Minibinder variants against large ribosomal subunit protein bL9

The target is large ribosomal subunit protein bL9 from Candidatus Magasanikbacteria.

Target sequence: MKVILLKNVPGTGNMGEVKDVSDGYARNFLFKKNLAKQATDDSLENLKASEAKKKKEMERDLKENQKKASKLDGENIELSAKVNDKGILYAAINQADIAVAVKKDLKTDIEADQILIAKPIKELGEHTVTIEFGHGLEAELNISVSEV

Starting binder sequence: SFEEENAGKTKFELELLIIIPKFEYSHTKERYIKAVAKGGEGKEKAERLMALIEMYLDHLAILYRLKSQ

The two are predicted to dock like this:
């Protein structure tokens, strides 16, 4: 009988595969353990619809992230900070500060944990940070820090 | 290797996996064009981005070949 695997089954196949198995193996093991369901015309049609939906959602999510990355890449954000007599900031600029500025000045929603600050921003001048969207989708953002 | 990691994938899994390097290639190509436009200032960045472009194209070629089997 043909079955659709609901989970990875060692020795049988991977989740989402259609396999031809013995009726006894299907009924006494796969169905009892909720590891597979019978492959009917309706269940195969539903599988195809589910697969098309997953593909479309993945494409939509990647496209949205690419739009954000392309919008931000090479952009500049200006921040003002108070410094001591040596030009050192009283408080380092962190990921949350940058995320707020990106939302305000570039009108783009990003999470603070997407921002990679390789070296703490504790001085006036130009700094570069990376915003990560996963899968090699990234933007380099320039941070210009000036004295209040 | 990339081929060995993906050799046992189903046709549908490969269809999903092809989407990723398509977007990686498209985005990295945009960044490459910007870096080249900066001339000497963008030279090192452009070289890194071209290496990534080549890798994504190699991944696509492997994934399409595996899917066609």
């Amino acid at each position: 009988m043909k079955v659709i695997l609901l989970k990875n089954v060692p020795g049988t196949g991977n989740m989402g595969e259609v396999k031809d198995v013995s009726d006894g193996y299907a009924r006494n093991f796969l169905f009892k353990k909720n590891l597979a369901k019978q492959a009917t015309d309706d269940s195969l049609e539903n599988l195809k619809a589910s697969e098309a939906k997953k593909k479309k959602e993945m494409e939509r999510d990647l496209k949205e992230n690419q739009k954000k990355a392309s919008k931000l890449d090479g952009e500049n954000i200006e921040l003002s900070a108070k410094v001591n007599d040596k030009g050192i900031l009283y408080a380092a600029i962190n990921q949350a500060d940058i995320a707020v500025a990106v939302k305000k000045d570039l009108k783009t929603d990003i999470e603070a944990d997407q921002i990679l600050i390789a070296k703490p921003i504790k001085e006036l001048g130009e700094h570069t940070v990376t915003i990560e969207f996963g899968h090699g989708l990234e933007a380099e953002l320039n941070i210009s820090v000036s004295e209040v | 290797s990339f081929e060995e990691e993906n050799a046992g994938k189903t046709k549908f899994e490969l269809e999903l996996l092809i989407i990723i390097p398509k977007f990686e290639y498209s985005h990295t190509k945009e960044r490459y064009i910007k870096a080249v436009a900066k001339g000497g200032e963008g030279k090192e960045k452009a070289e890194r981005l071209m290496a990534l472009i080549e890798m994504y194209l190699d991944h696509l070629a492997i994934l399409y070949r595996l899917k066609s089997q």

All structures and outcomes here are computed predictions, and none has been tested by experiment.

The first design carries I20T/R31Y and, compared with its parent, the starting binder, shows a large loss of predicted affinity. In the parent's second helix, Ile20 lies against target Met58 and His135, while Arg31 forms salt bridges with target Asp73, Glu138 and Glu140. The variant cannot be placed reliably on the target. Losing either nonpolar bulk or a positive charge beside an acidic patch could be responsible.

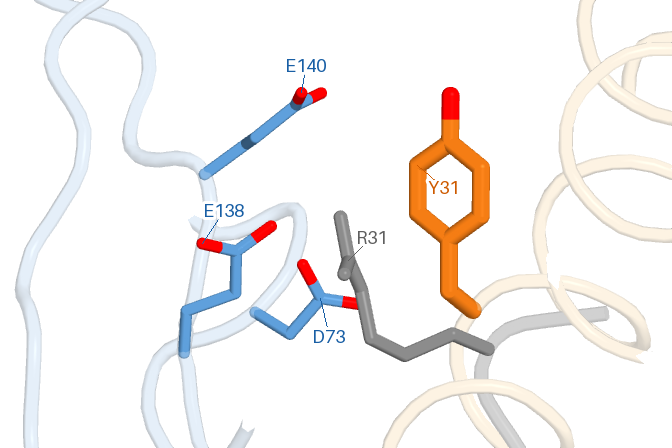
R31Y, overlaid on the parent's pose near target Asp73, Glu138 and Glu140, with the old side chain gray, the new one orange and target residues blue. Throughout, dashed lines are the polar contacts of just the one model drawn; the description keeps to bonds found in a majority of the models.

With L16N, predicted binding drops sharply. Binder Leu16, also in the second helix, rests on target Lys55 and Met58, and the variant has no dependable bound structure. Asparagine is close to leucine in size but polar, which suggests that this spot needs a hydrophobic side chain.

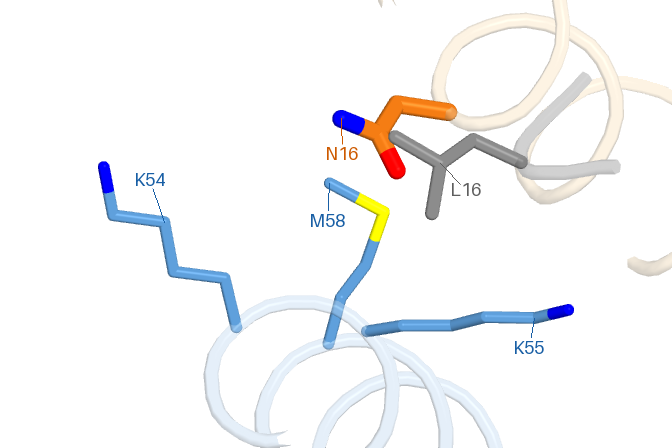
L16N beside target Lys54, Lys55 and Met58.

Set against the parent, the E24Q/I33E design is predicted to bind far better. Binder Glu24 only leans on target His135, whereas Gln24 also hydrogen bonds to the backbone of that loop residue. An amide can donate a hydrogen bond where a carboxylate cannot. Binder position 33 has no lasting target contact before or after, and Lys45 in the binder's third helix gains a salt bridge to target Asp73. Neither substitution is tested alone, so the gain belongs to the pair, and this design becomes the parent.

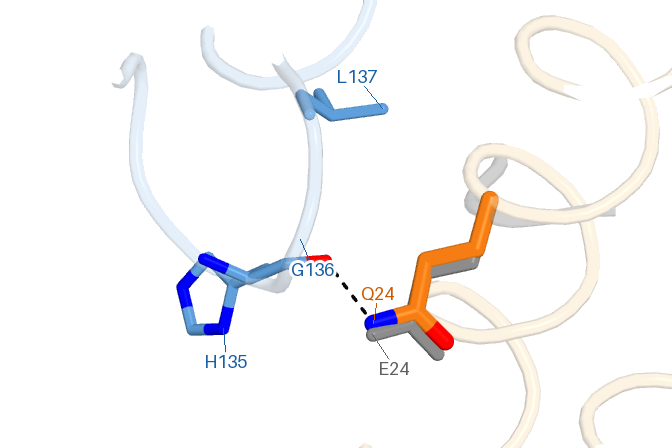
E24Q beside target His135, Gly136 and Leu137.

Compared with the new parent, the binder carrying S26Y/K34H shows about the same predicted affinity. Binder Ser26 hydrogen bonds to target Gln66, and Tyr26 lies against that residue instead. Binder Lys34 hydrogen bonds to the backbone of target Ser70, while His34 makes no stable contact. Both bonds appear dispensable, unless the substitutions offset each other. The parent is retained.

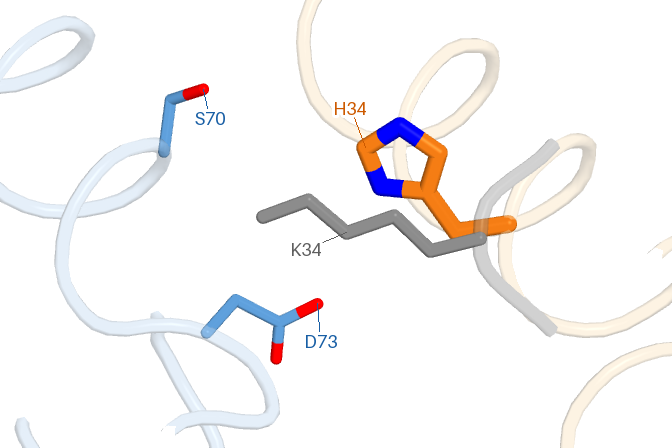
K34H beside target Ser70 and Asp73.

Given I19K, modelled binding falls steeply. Binder Ile19 sits against Lys55, Glu59 and Leu62 on the target helix, and no trustworthy placement emerges for the variant. Lysine could in principle pair with target Glu59, but it probably suffers from bringing a charge close to target Leu62 and Lys55.

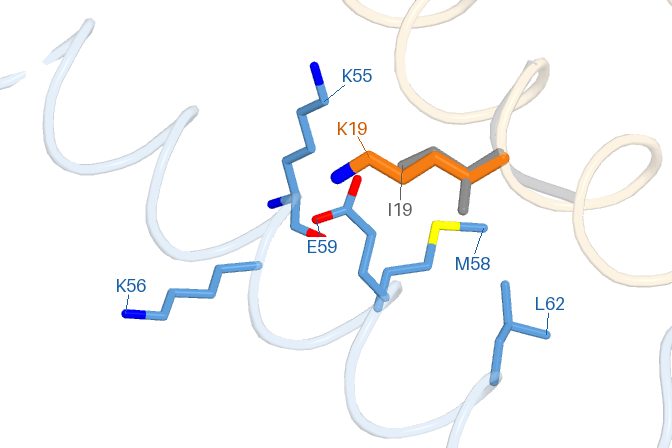
I19K, overlaid on the parent's pose near target Lys55, Lys56, Met58, Glu59 and Leu62.

The H27Y design is essentially indistinguishable from the parent in predicted binding. Binder His27 contacts target Gln66, Ala69 and Leu137 and hydrogen bonds to the backbone of target Glu138. Tyr27 keeps all of this, adds packing against target Ser70 and Glu138, and bonds to the backbone of target Ala69. The site seems to have room for a larger ring, but the extra contacts bring no clear benefit, and His27 stays.

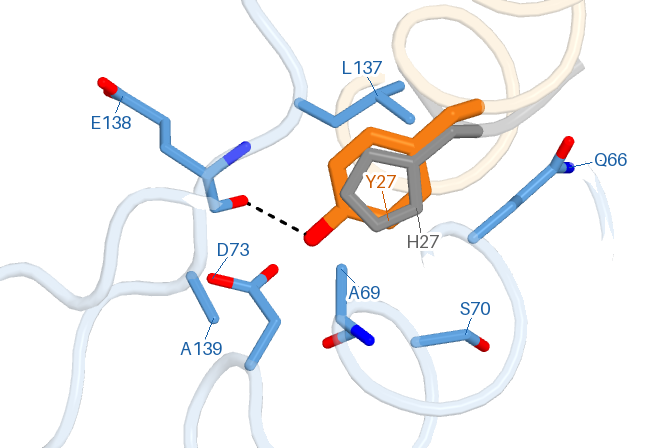
H27Y among target Gln66, Ala69, Ser70, Leu137 and Glu138.

Relative to the parent, S26E/T28S brings no real change in computed affinity. Binder position 26 gives up its hydrogen bond to target Gln66, and binder Glu30 picks one up, possibly compensating. Neither threonine nor serine at binder position 28 holds a contact with the target. The substitutions are not kept.

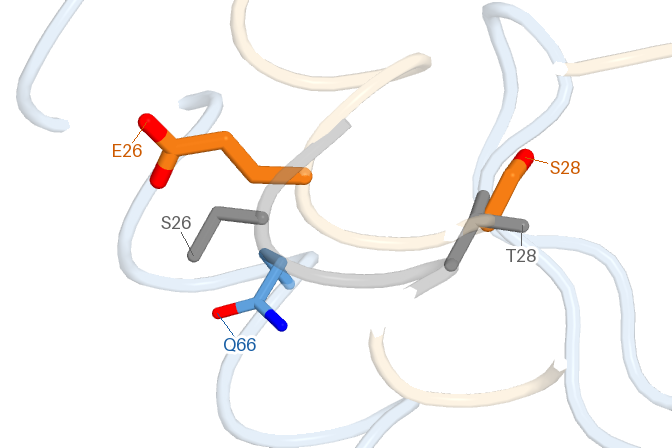
S26E/T28S with target Gln66.

Predicted binding drops with I20N. Binder Ile20 touches both Met58 and His135 of the target, whereas Asn20 leaves the methionine, stays on the histidine and hydrogen bonds to its backbone. The surrounding contacts shift too: binder Leu16 loses target Met58 as binder Ile19 gains it, and binder Phe23 loses target Gln66. New polar contacts, including a salt bridge from binder Glu15 to target Lys55, apparently do not repay the lost hydrophobic packing.

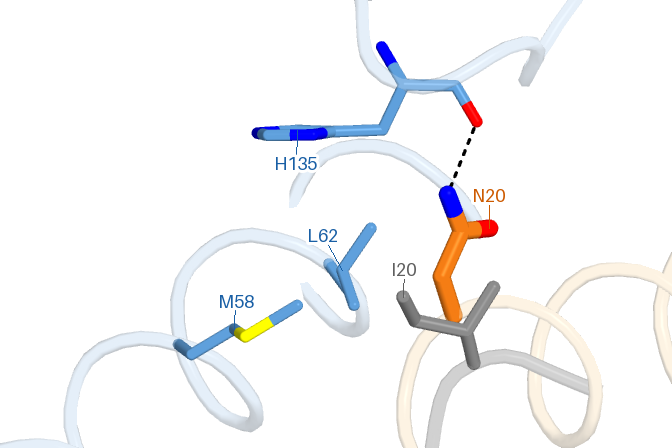
I20N beside target Met58, Leu62 and His135.

Against the parent, the L16T/K34Y design is far inferior in modelled binding. Binder Thr16 still touches target Lys54, Lys55 and Met58, as leucine does, and adds a hydrogen bond to target Glu51. Binder Tyr34 loses the lysine's bond to the target Ser70 backbone and only grazes target Asp73 and Gly74. A small polar residue at position 16 would fit the L16N result, although the tyrosine may share the blame.

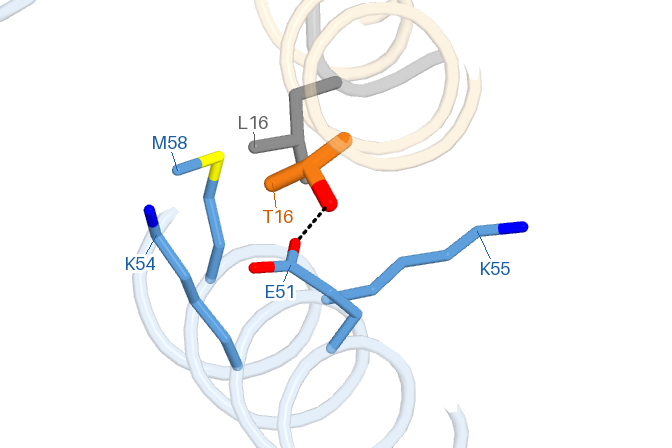
L16T beside target Glu51, Lys54, Lys55 and Met58.

In comparison with the parent, the binder carrying L16K loses predicted affinity. Binder Lys16 keeps the leucine's contact with target Met58 but not those with target Lys54 and Lys55, plausibly through charge repulsion. The penalty is milder than that of L16N in the starting binder, perhaps because lysine's long aliphatic stem partly stands in for leucine.

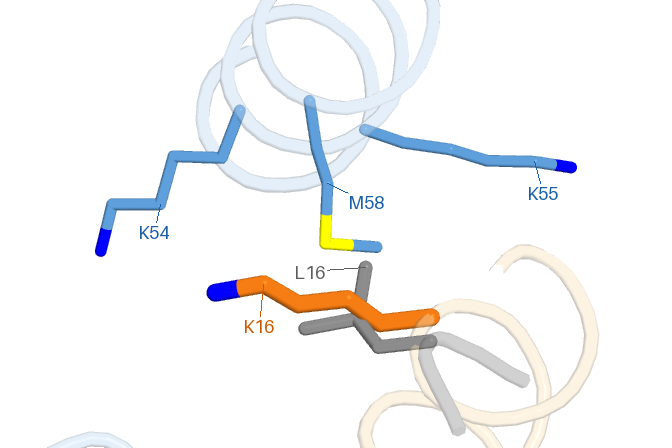
L16K beside target Lys54, Lys55 and Met58.

With P21A, predicted binding rises. Binder position 21 lies within the second helix and makes no persistent target contact as either residue. Proline interrupts helical hydrogen bonding, so alanine may steady the helix that carries most of the interface. Binder Phe12 and Glu15 gain packing and a salt bridge, respectively, with target Lys55, while binder Leu16 leaves target Lys54 and binder Ser26 loses its bond to target Gln66. This design becomes the parent.

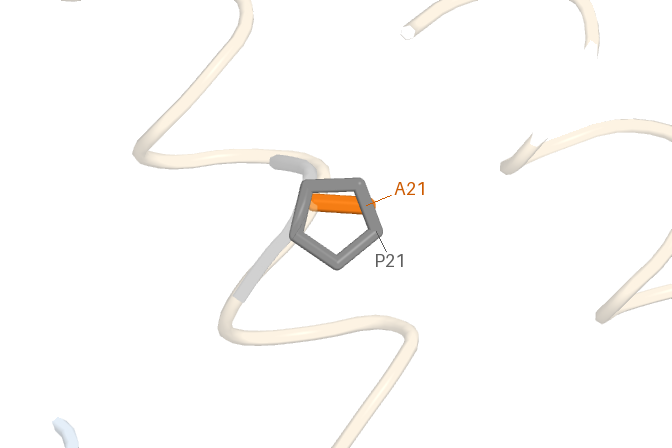
P21A, with no target residue near enough to be drawn.

Set beside this parent, the F12Y design is predicted to bind about equally well. Binder Phe12, early in the second helix, lies against target Glu51, Lys54 and Lys55, and Tyr12 keeps the contacts with Glu51 and Lys55. Either aromatic ring seems to serve, and Phe12 is retained.

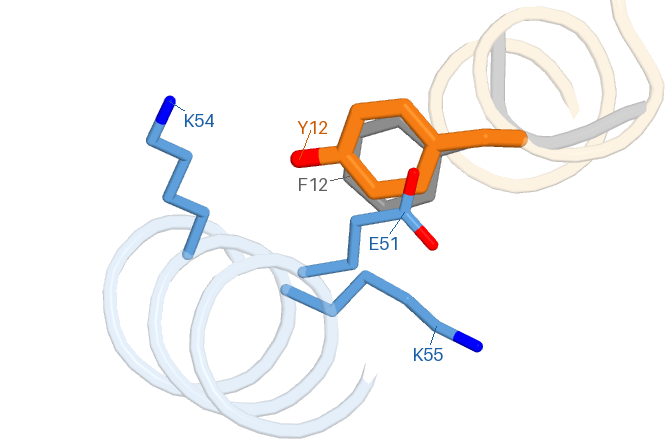
F12Y beside target Glu51, Lys54 and Lys55.

The binder carrying T10R/F12K shows a large loss of computed affinity relative to the parent. Thr10, in a binder loop, touches target Glu17, while Arg10 finds no regular partner. Binder Lys12 trades the ring's packing for a salt bridge to target Glu51. Binder Lys9 gains a salt bridge to target Glu17, and binder Lys34 loses its own to target Asp73. Ion pairs may be a poor replacement for aromatic packing here, though the two substitutions cannot be separated.

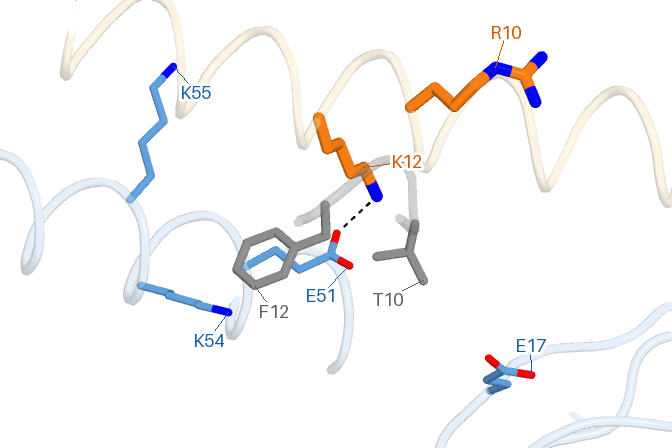
T10R/F12K with target Glu17, Glu51, Lys54 and Lys55.

Given S26E/E30N, predicted binding stays level. Binder Ser26 only brushes target Gln66 in this parent, and Glu26 has no settled contact. Binder Glu30 hydrogen bonds to target Ser70, whereas Asn30 just reaches target Gln66. The salt bridge from binder Lys34 to target Asp73 also goes, suggesting that these polar contacts contribute little. The parent is unchanged.

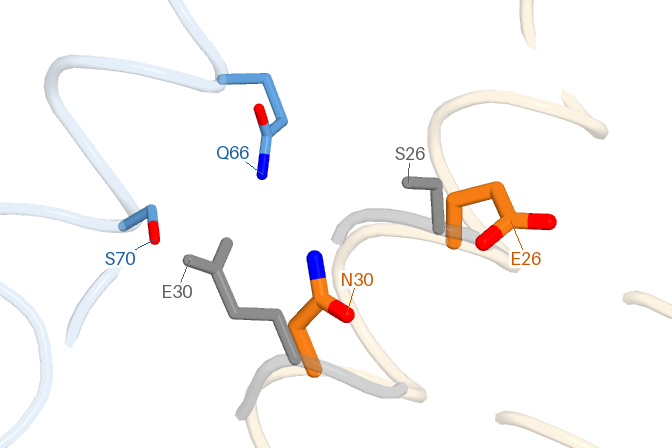
S26E/E30N with target Gln66 and Ser70.

The E15W/Q24W design is predicted to bind far more weakly than the parent. It replaces binder Glu15, which pairs with target Lys55, and binder Gln24, which bonds to the backbone of target His135. The variant's bound structure is too uncertain to show what the tryptophans do. Crowding or the loss of polar partners at either site could account for the result.

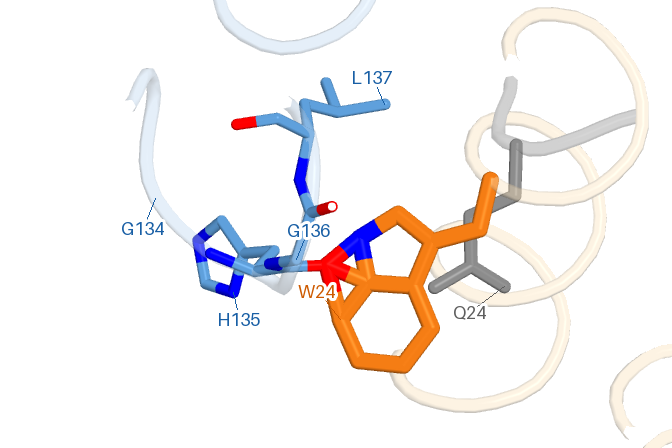
Q24W beside target Gly134, His135, Gly136 and Leu137.

Compared with the parent, H27M/R31P causes a large loss of predicted affinity. Of the histidine's contacts, binder Met27 keeps only target Leu137. Binder Pro31 loses the arginine's salt bridges to target Asp73 and Glu138, and it may also distort the helix. Consistent with that, binder Ile19, Phe23 and Glu30 lose contacts with target Glu59, Lys63 and Ser70, respectively. The share of each substitution is unknown.

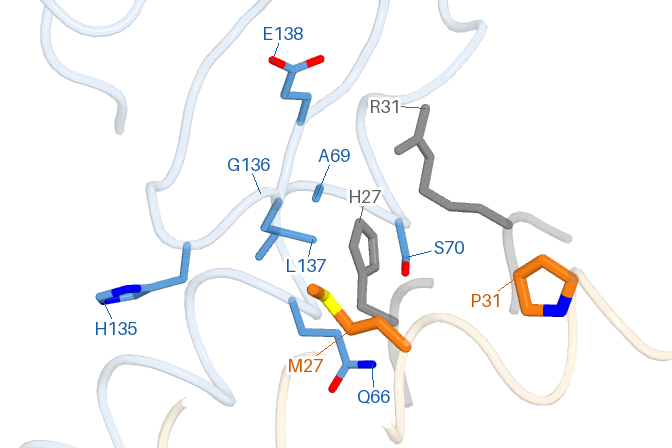
H27M/R31P with target Gln66, Ala69, Ser70, Leu137 and Glu138.

The best design overall carries P21A/E24Q/I33E and is predicted to bind far better than the starting binder.

Its sequence: SFEEENAGKTKFELELLIIIAKFQYSHTKERYEKAVAKGGEGKEKAERLMALIEMYLDHLAILYRLKSQ

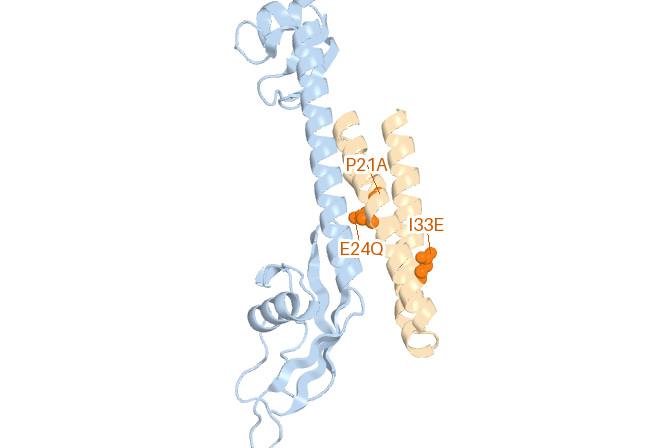
The final complex, with the target pale blue, the binder pale orange and the side chains changed by P21A/E24Q/I33E as orange spheres.

The predictions favor a binder helix with a hydrophobic face laid along the target helix from Glu51 to Lys63. On the binder, that means an aromatic ring at position 12, leucine at 16 and isoleucine at 19 and 20, around target Lys55 and Met58. Binder Phe23 continues this face onto target Leu62 and Lys63, though it is never varied. Further along, the favored binder has glutamine at 24 for the backbone of target His135 (tested together with binder Glu33), and histidine or tyrosine at 27 between target Ala69 and Leu137. Binder Arg31, Lys45 and Arg48 supply positive charge to the target's acidic patch of Asp73, Glu138 and Glu140, with the case for Arg31 resting on paired substitutions and that for the others on contacts alone.

Binder positions 26, 30 and 34 tolerate some change. The predictions disfavor polar or charged residues on the hydrophobic face, even where they add hydrogen bonds or salt bridges, as well as tryptophans at 15 and 24 together and, probably, proline within the binding helix.